The binder covers a surface of hydrogenase 2 maturation protease made mostly of loops, where exposed hydrophobic side chains lie among charged ones. The binder itself is a three-helix protein of 63 residues. All structures and outcomes here are computed, so experiments might show something different.

Target sequence: MTGGLLVAGIGNLFLGDDGFGPEVVRRLVADPGPPLPPGVRVVDYGIRGMHLAYDLLDGYDALVLVDACPGGGAPGELTVLEVGPDDLGTGEFDAHGMNPVSVLANLGQLGGTLPLTHVVGCTPAGVEEGIGLSEAVAAAVPEAVAEVRALVRRLTAAGPAPRTPTQEPAPARTRRS

Starting binder: MDERILRLIRRMLKLQKDFVDDEEFMRALDELREMLENGSEEEFVELFERIVEKWEEKLKRRR

Structure prediction before any mutation:
């Protein structure tokens, strides 16, 4: 039942800063830096929110969703939010200030369960017709890539711990407790 | 902004509303995205025009 980790970019590349998620994912895939840990999949979903919901039915352990989030702080500001199953449960989701959580609401309707989810969001400067990110949001993309990489490392390191005892005698490490 | 590209964007946004659930349309968008990343601007614009024209024709026949 170990499902792995999905990194998903969401957004419309034809609507200015709404292309943030796809661009972060593109940079992440193209990055010549260290490879991501095994079991990490990176997908640009674009406007296909239902496709993301269908893919989550495959049983991932964790999701990192990358998306432009209106209503946050200043343009270009990054926010990382942990989303739990309770955030999907009762209909008090923010119907007027819709955020990435509404994309995941479809998963419940399909009978799936929300994995451990983090949203890496960026406050857009504008989502008008056009290809290309505003200066403020474009400047945030390298930071968003780094944040996604840090999350992925933390989430994969927190996966199932090795069950084998250490080869060490008193193999427990010295406890500071 | 290139006005030709802006007109294509507006036409594409309309098509997206009608074809978001169409798998062939979505594969065409994936191809366009790859051309944006990997091709020249002219190659991108040429593909963009072909996709928009094809799918507008499909929309007219559908209606």
């Amino acid at each position: 039942m170990t499902g792995g980790l999905l990194v998903a970019g969401i957004g419309n590349l034809f609507l200015g800063d709404d292309g943030f998620g796809p661009e972060v994912v593109r940079r992440l895939v193209a990055d010549p830096g260290p490879p991501l840990p095994p079991g990490v999949r990176v997908v640009d979903y674009g406007i296909r929110g239902m496709h993301l919901a269908y893919d989550l039915l495959d049983g991932y352990d964790a999701l990192v969703l990358v998306d432009a989030c209106p209503g946050g702080g200043a343009p270009g500001e990054l926010t990382v939010l942990e989303v739990g199953p309770d955030d999907l449960g009762t209909g008090e989701f923010d119907a007027h200030g819709m955020n990435p959580v509404s994309v995941l609401a479809n998963l419940g309707q399909l009978g799936g369960t929300l994995p451990l989810t983090h949203v890496v969001g960026c406050t857009p400067a504008g989502v008008e017709e056009g290809i290309g990110l505003s200066e403020a949001v474009a400047a945030a993309v390298p930071e968003a890539v780094a944040e996604v990489r840090a999350l992925v490392r933390r989430l994969t390191a927190a996966g199932p711990a090795p069950r084998t005892p250490t080869q060490e005698p008193a193999p427990a490490r010295t406890r500071r407790s | 902004m290139d006005e030709r590209i802006l007109r294509l964007i507006r036409r594409m946004l309309k098509l997206q509303k009608d074809f978001v659930d169409d798998e062939e349309f979505m594969r065409a968008l994936d191809e366009l995205r790859e051309m944006l990343e990997n091709g020249s601007e002219e190659e991108f614009v040429e593909l963009f025009e072909r996709i928009v024209e094809k799918w507008e024709e499909k929309l007219k026949r559908r209606r």

## Mutant 1: M26Q+F48V

Binder M26, in helix 2, rests against target R48, and binder F48, in helix 3, against target F14. Once M26Q+F48V is introduced, the predicted interaction weakens sharply. Q26 hydrogen-bonds to the backbone of target I47, but V48 no longer reaches the target. Losing aromatic cover over F14 may outweigh the new bond, though neither swap is tested alone.

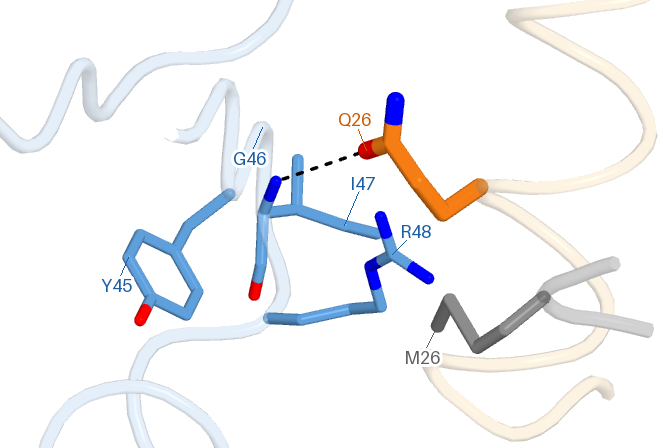
M26Q near target I47 and R48, with the old side chain gray, the new one orange and target residues blue. Throughout, dashed lines are the polar contacts of just the one model drawn; the text follows the consensus of the predictions, so the two can differ.

## Mutant 2: I9N+L36A

Binder I9, in helix 1, sits against target F14, G130 and I131, while binder L36 grazes I131. The sequence containing I9N+L36A is predicted to bind more loosely. N9 hydrogen-bonds to the F14 backbone but loses I131, suggesting that this spot favors a hydrophobic side chain.

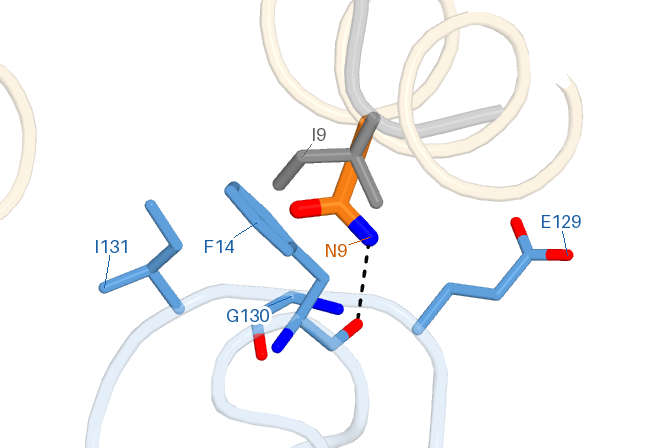
I9N beside target F14, G130 and I131.

## Mutant 3: M1Q+M26H

The binder's terminal M1 brushes target G130 and I131, and its M26 lies on target R48. Following M1Q+M26H, predicted binding improves, making this the best design so far. H26 still meets R48 and Q1 has no lasting contact, so the contacts leave the gain unexplained.

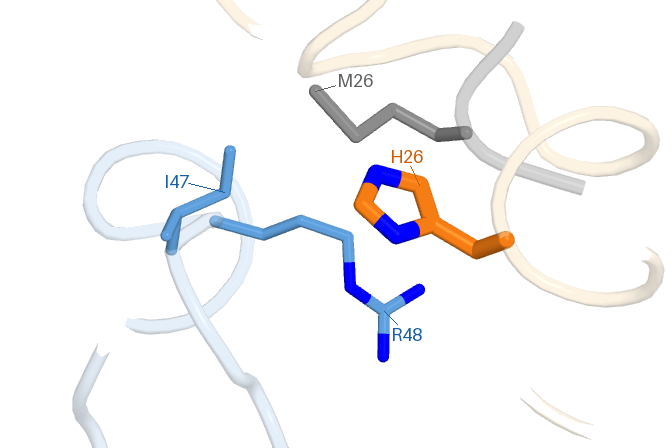
M26H beside target I47 and R48.

## Mutant 4: Q16N+V20Y

Binder Q16, in helix 1, hydrogen-bonds to target N12 and touches F14 and I47, and the binder's loop residue V20 also meets I47. The Q16N+V20Y mutant is predicted to bind far less tightly than the best design so far. Both new residues touch I47, but the N12 bond is gone. Asparagine may be too short, and tyrosine may be too bulky.

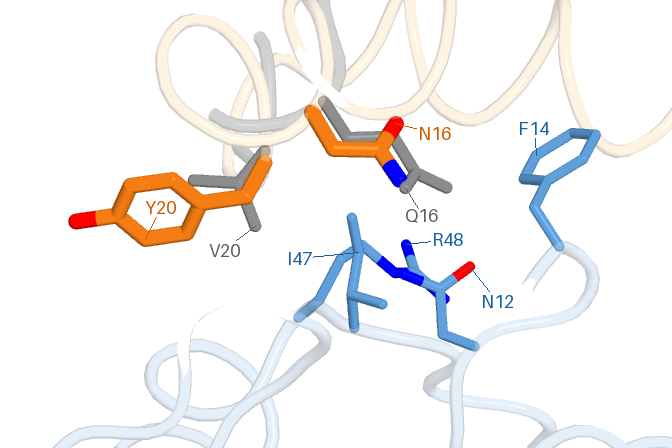
Q16N+V20Y among target N12, F14, I47 and R48.

## Mutant 5: L6M+H26L

Binder L6, in helix 1, leans on target E129, and binder H26 on target R48. Under L6M+H26L, modelled binding is better, and this becomes the best design so far. M6 keeps the E129 contact, while L26 touches both I47 and R48 and forms a backbone hydrogen bond with R48. Elsewhere, binder D30 gains a salt bridge to target R48, binder E23 bonds to target H51, and binder Q1 bonds to the target's I131 backbone. Leucine may seat helix 2 more snugly, although M6 could contribute.

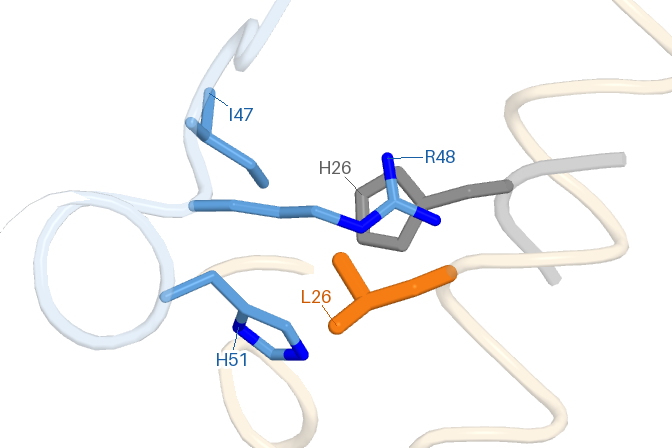
H26L beside target I47, R48 and H51.

## Mutant 6: L13R+L26H

Binder L13, in helix 1, nestles against target F14, L15 and E129, and binder L26 against target I47 and R48. L13R+L26H is predicted to reduce affinity strongly. R13 keeps those neighbors and adds a salt bridge to E129, but H26 loses I47 and the backbone bond, and binder D30 parts from R48. Either swap could be responsible.

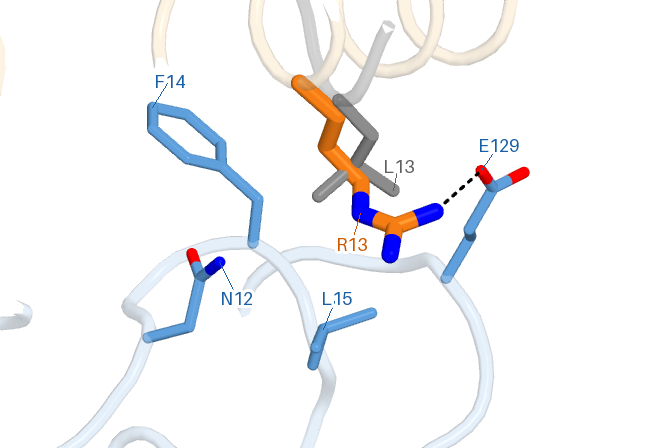
L13R beside target F14, L15 and E129.

## Mutant 7: L13R+E41P

Binder L13 lies on target F14, L15 and E129, whereas binder E41, in helix 3, has no stable target contact. With L13R+E41P in place, the modelled interaction weakens greatly. R13 again pairs with E129, and P41 stays off the target. A charge beside F14 and L15 may be costly, though proline could also disturb the helix.

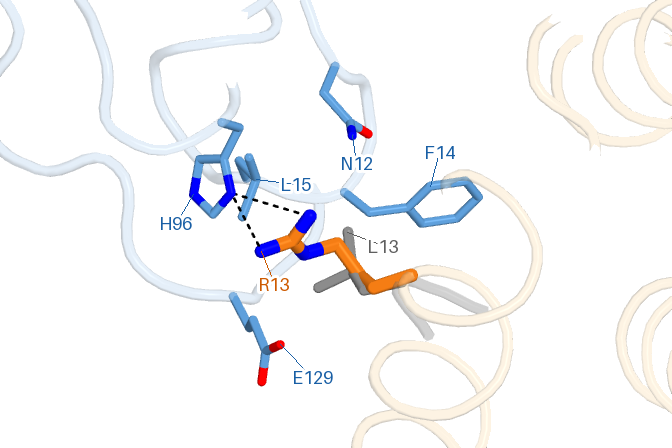
L13R near target F14, L15, H96 and E129.

## Mutant 8: L13R+E34D

The swap at binder L13, on the target's F14 and L15 patch, is now paired with one at binder E34, which makes no regular target contact. The sequence containing L13R+E34D is expected to bind much more loosely. R13 forms its E129 salt bridge, and D34 only grazes target R26. With so mild a partner swap, arginine is the likely cause, probably because the bridge cannot repay placing a charge against hydrophobic residues.

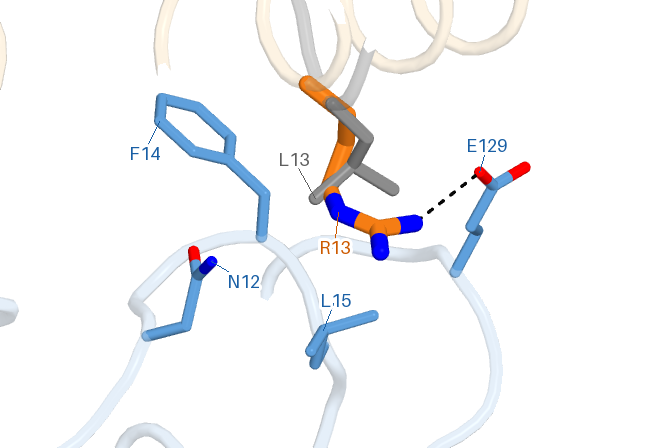
L13R among target N12, F14, L15 and E129.

## Mutant 9: L26H+F44A

Binder L26 touches target I47 and R48, and binder F44, in helix 3, covers target I131. Following L26H+F44A, predicted binding is worse than for the best design so far. A44 falls short of the target, H26 keeps only R48, and the links from binder E23 and D30 disappear. Both swaps remove hydrophobic contact, so both may matter.

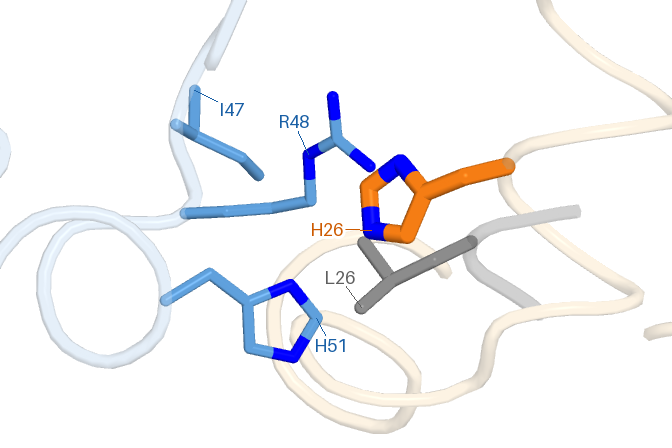
L26H near target I47, R48 and H51.

## Mutant 10: L32F+E37A

In helix 2, binder L32 contacts target F14, and binder E37 forms a salt bridge with target R26. The L32F+E37A mutant binds far less tightly in the prediction. F32 reaches I131 as well as F14, but A37 gives up the bridge, and binder L26 loses target I47. The larger ring may shift the helix, compounding the lost charge pair.

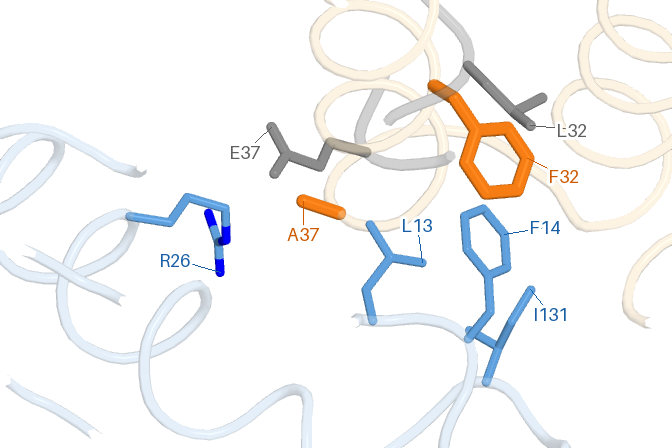
L32F+E37A near target F14, R26 and I131.

## Mutant 11: M6R+L13T

Binder M6 rests on target E129, and binder L13 on target F14, L15 and E129. Under M6R+L13T, predicted binding is worse. R6 finds no lasting partner, and T13 hydrogen-bonds to E129 but leaves F14 and L15. A polar bond seems a poor substitute for that packing.

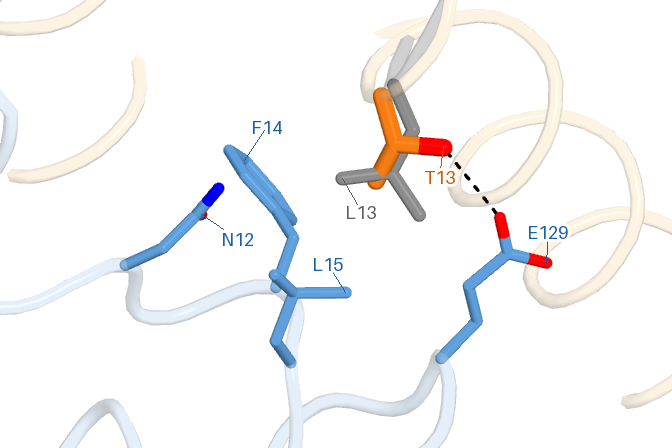
L13T beside target F14, L15 and E129.

## Mutant 12: M12I+L13M

Binder M12 and L13 both press on target F14, with L13 also reaching L15 and E129. M12I+L13M lowers predicted affinity. Both new residues keep F14, but M13 and binder R10 no longer pack against E129. Since the swaps stay hydrophobic, shape probably matters here too.

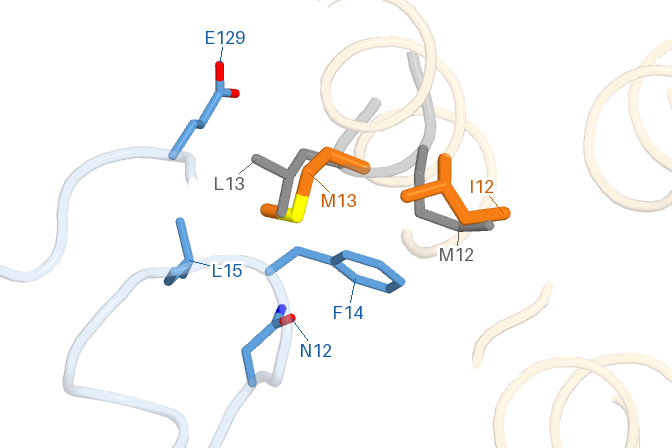
M12I+L13M against target F14 and L15.

## Mutant 13: R10D+L32A

Binder R10 forms a salt bridge with target E129, and binder L32 touches target F14. Once R10D+L32A is introduced, the computed interaction weakens. D10 puts a negative charge near E129, and A32 loses the target. Repulsion and lost packing are both plausible causes.

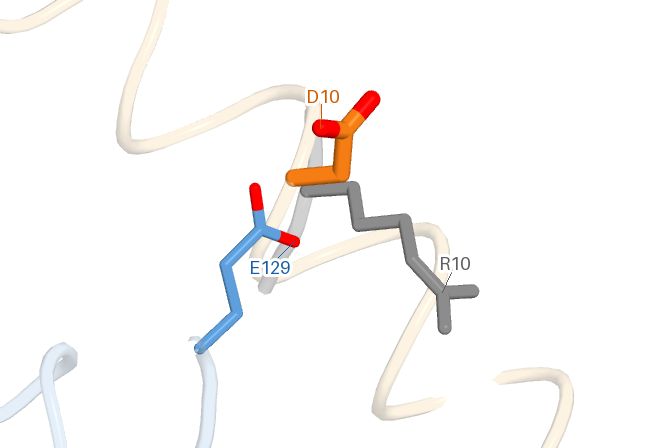
R10D next to target E129.

## Mutant 14: R10K+L13E

Binder R10 and L13 both meet target E129, and L13 also covers target F14 and L15. The sequence containing R10K+L13E is predicted to bind far more loosely. K10 preserves the salt bridge, but E13 leaves F14 and L15 and sits close to the like-charged E129, making it the likelier cause.

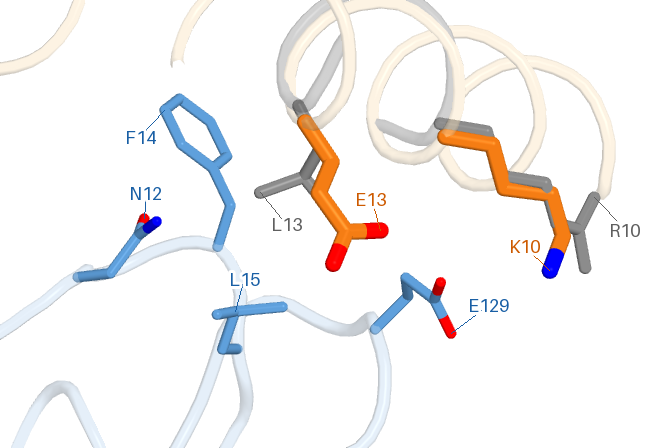
R10K+L13E near target F14, L15 and E129.

## Mutant 15: Q1N+I9M

Binder Q1 hydrogen-bonds to the backbone of target I131, and binder I9 fits against target F14, G130 and I131. Following Q1N+I9M, modelled binding is much worse. N1 loses the bond, while M9 keeps the same neighbors. The lost bond or a poorer fit of flexible methionine may contribute, but the contacts hardly explain so large a drop.

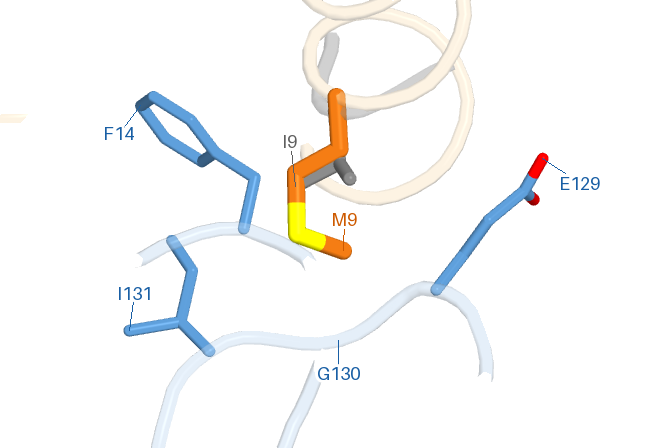
I9M beside target F14, G130 and I131.

## Mutant 16: E37A+F44A

Binder E37 pairs with target R26, and binder F44 lies over target I131. The E37A+F44A mutant is predicted to bind less tightly than the best design so far. A37 merely brushes R26 and A44 has no steady contact, so the lost salt bridge and aromatic packing probably share the cost.

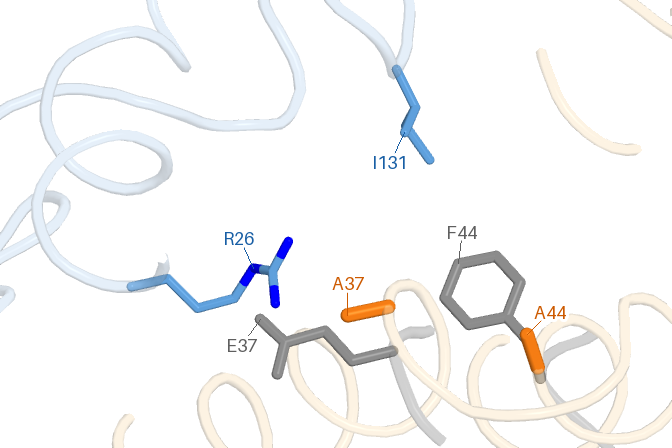
E37A+F44A near target R26 and I131.

## The overall best design

Mutant 5 is the overall best. It carries M1Q+L6M+M26L relative to the start and is predicted to bind far better, with a confidently modelled interface.

Final binder: QDERIMRLIRRMLKLQKDFVDDEEFLRALDELREMLENGSEEEFVELFERIVEKWEEKLKRRR

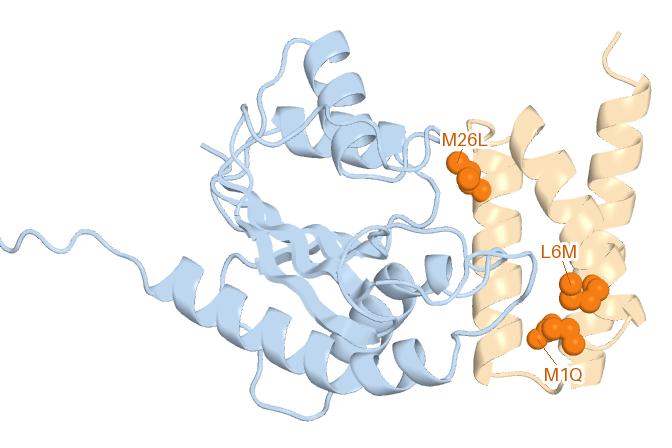
The final complex, with the target pale blue, the binder pale orange and side chains that differ from the start as orange spheres.

The predictions favor close-fitting hydrophobic cover over target F14, L15 and I131, supplied by binder I9, M12, L13, L32, F44 and F48. Leucine at binder position 13 has the most support, since every mutant replacing it fares worse. At target I47 and R48, the predictions favor binder L26, with V20 nearby.

Around this core, they favor complementary charges: binder R10, D30, R33 and E37 opposite target E129, R48, D44 and R26, respectively. Binder Q1, Q16 and E23 add hydrogen bonds to target I131, N12 and H51. Because swaps come in pairs, individual contributions remain inferences. The changes to avoid are charged or polar residues on the hydrophobic patch, even when they gain a bond, acids beside target E129, and small side chains that leave F14 or I131 uncovered.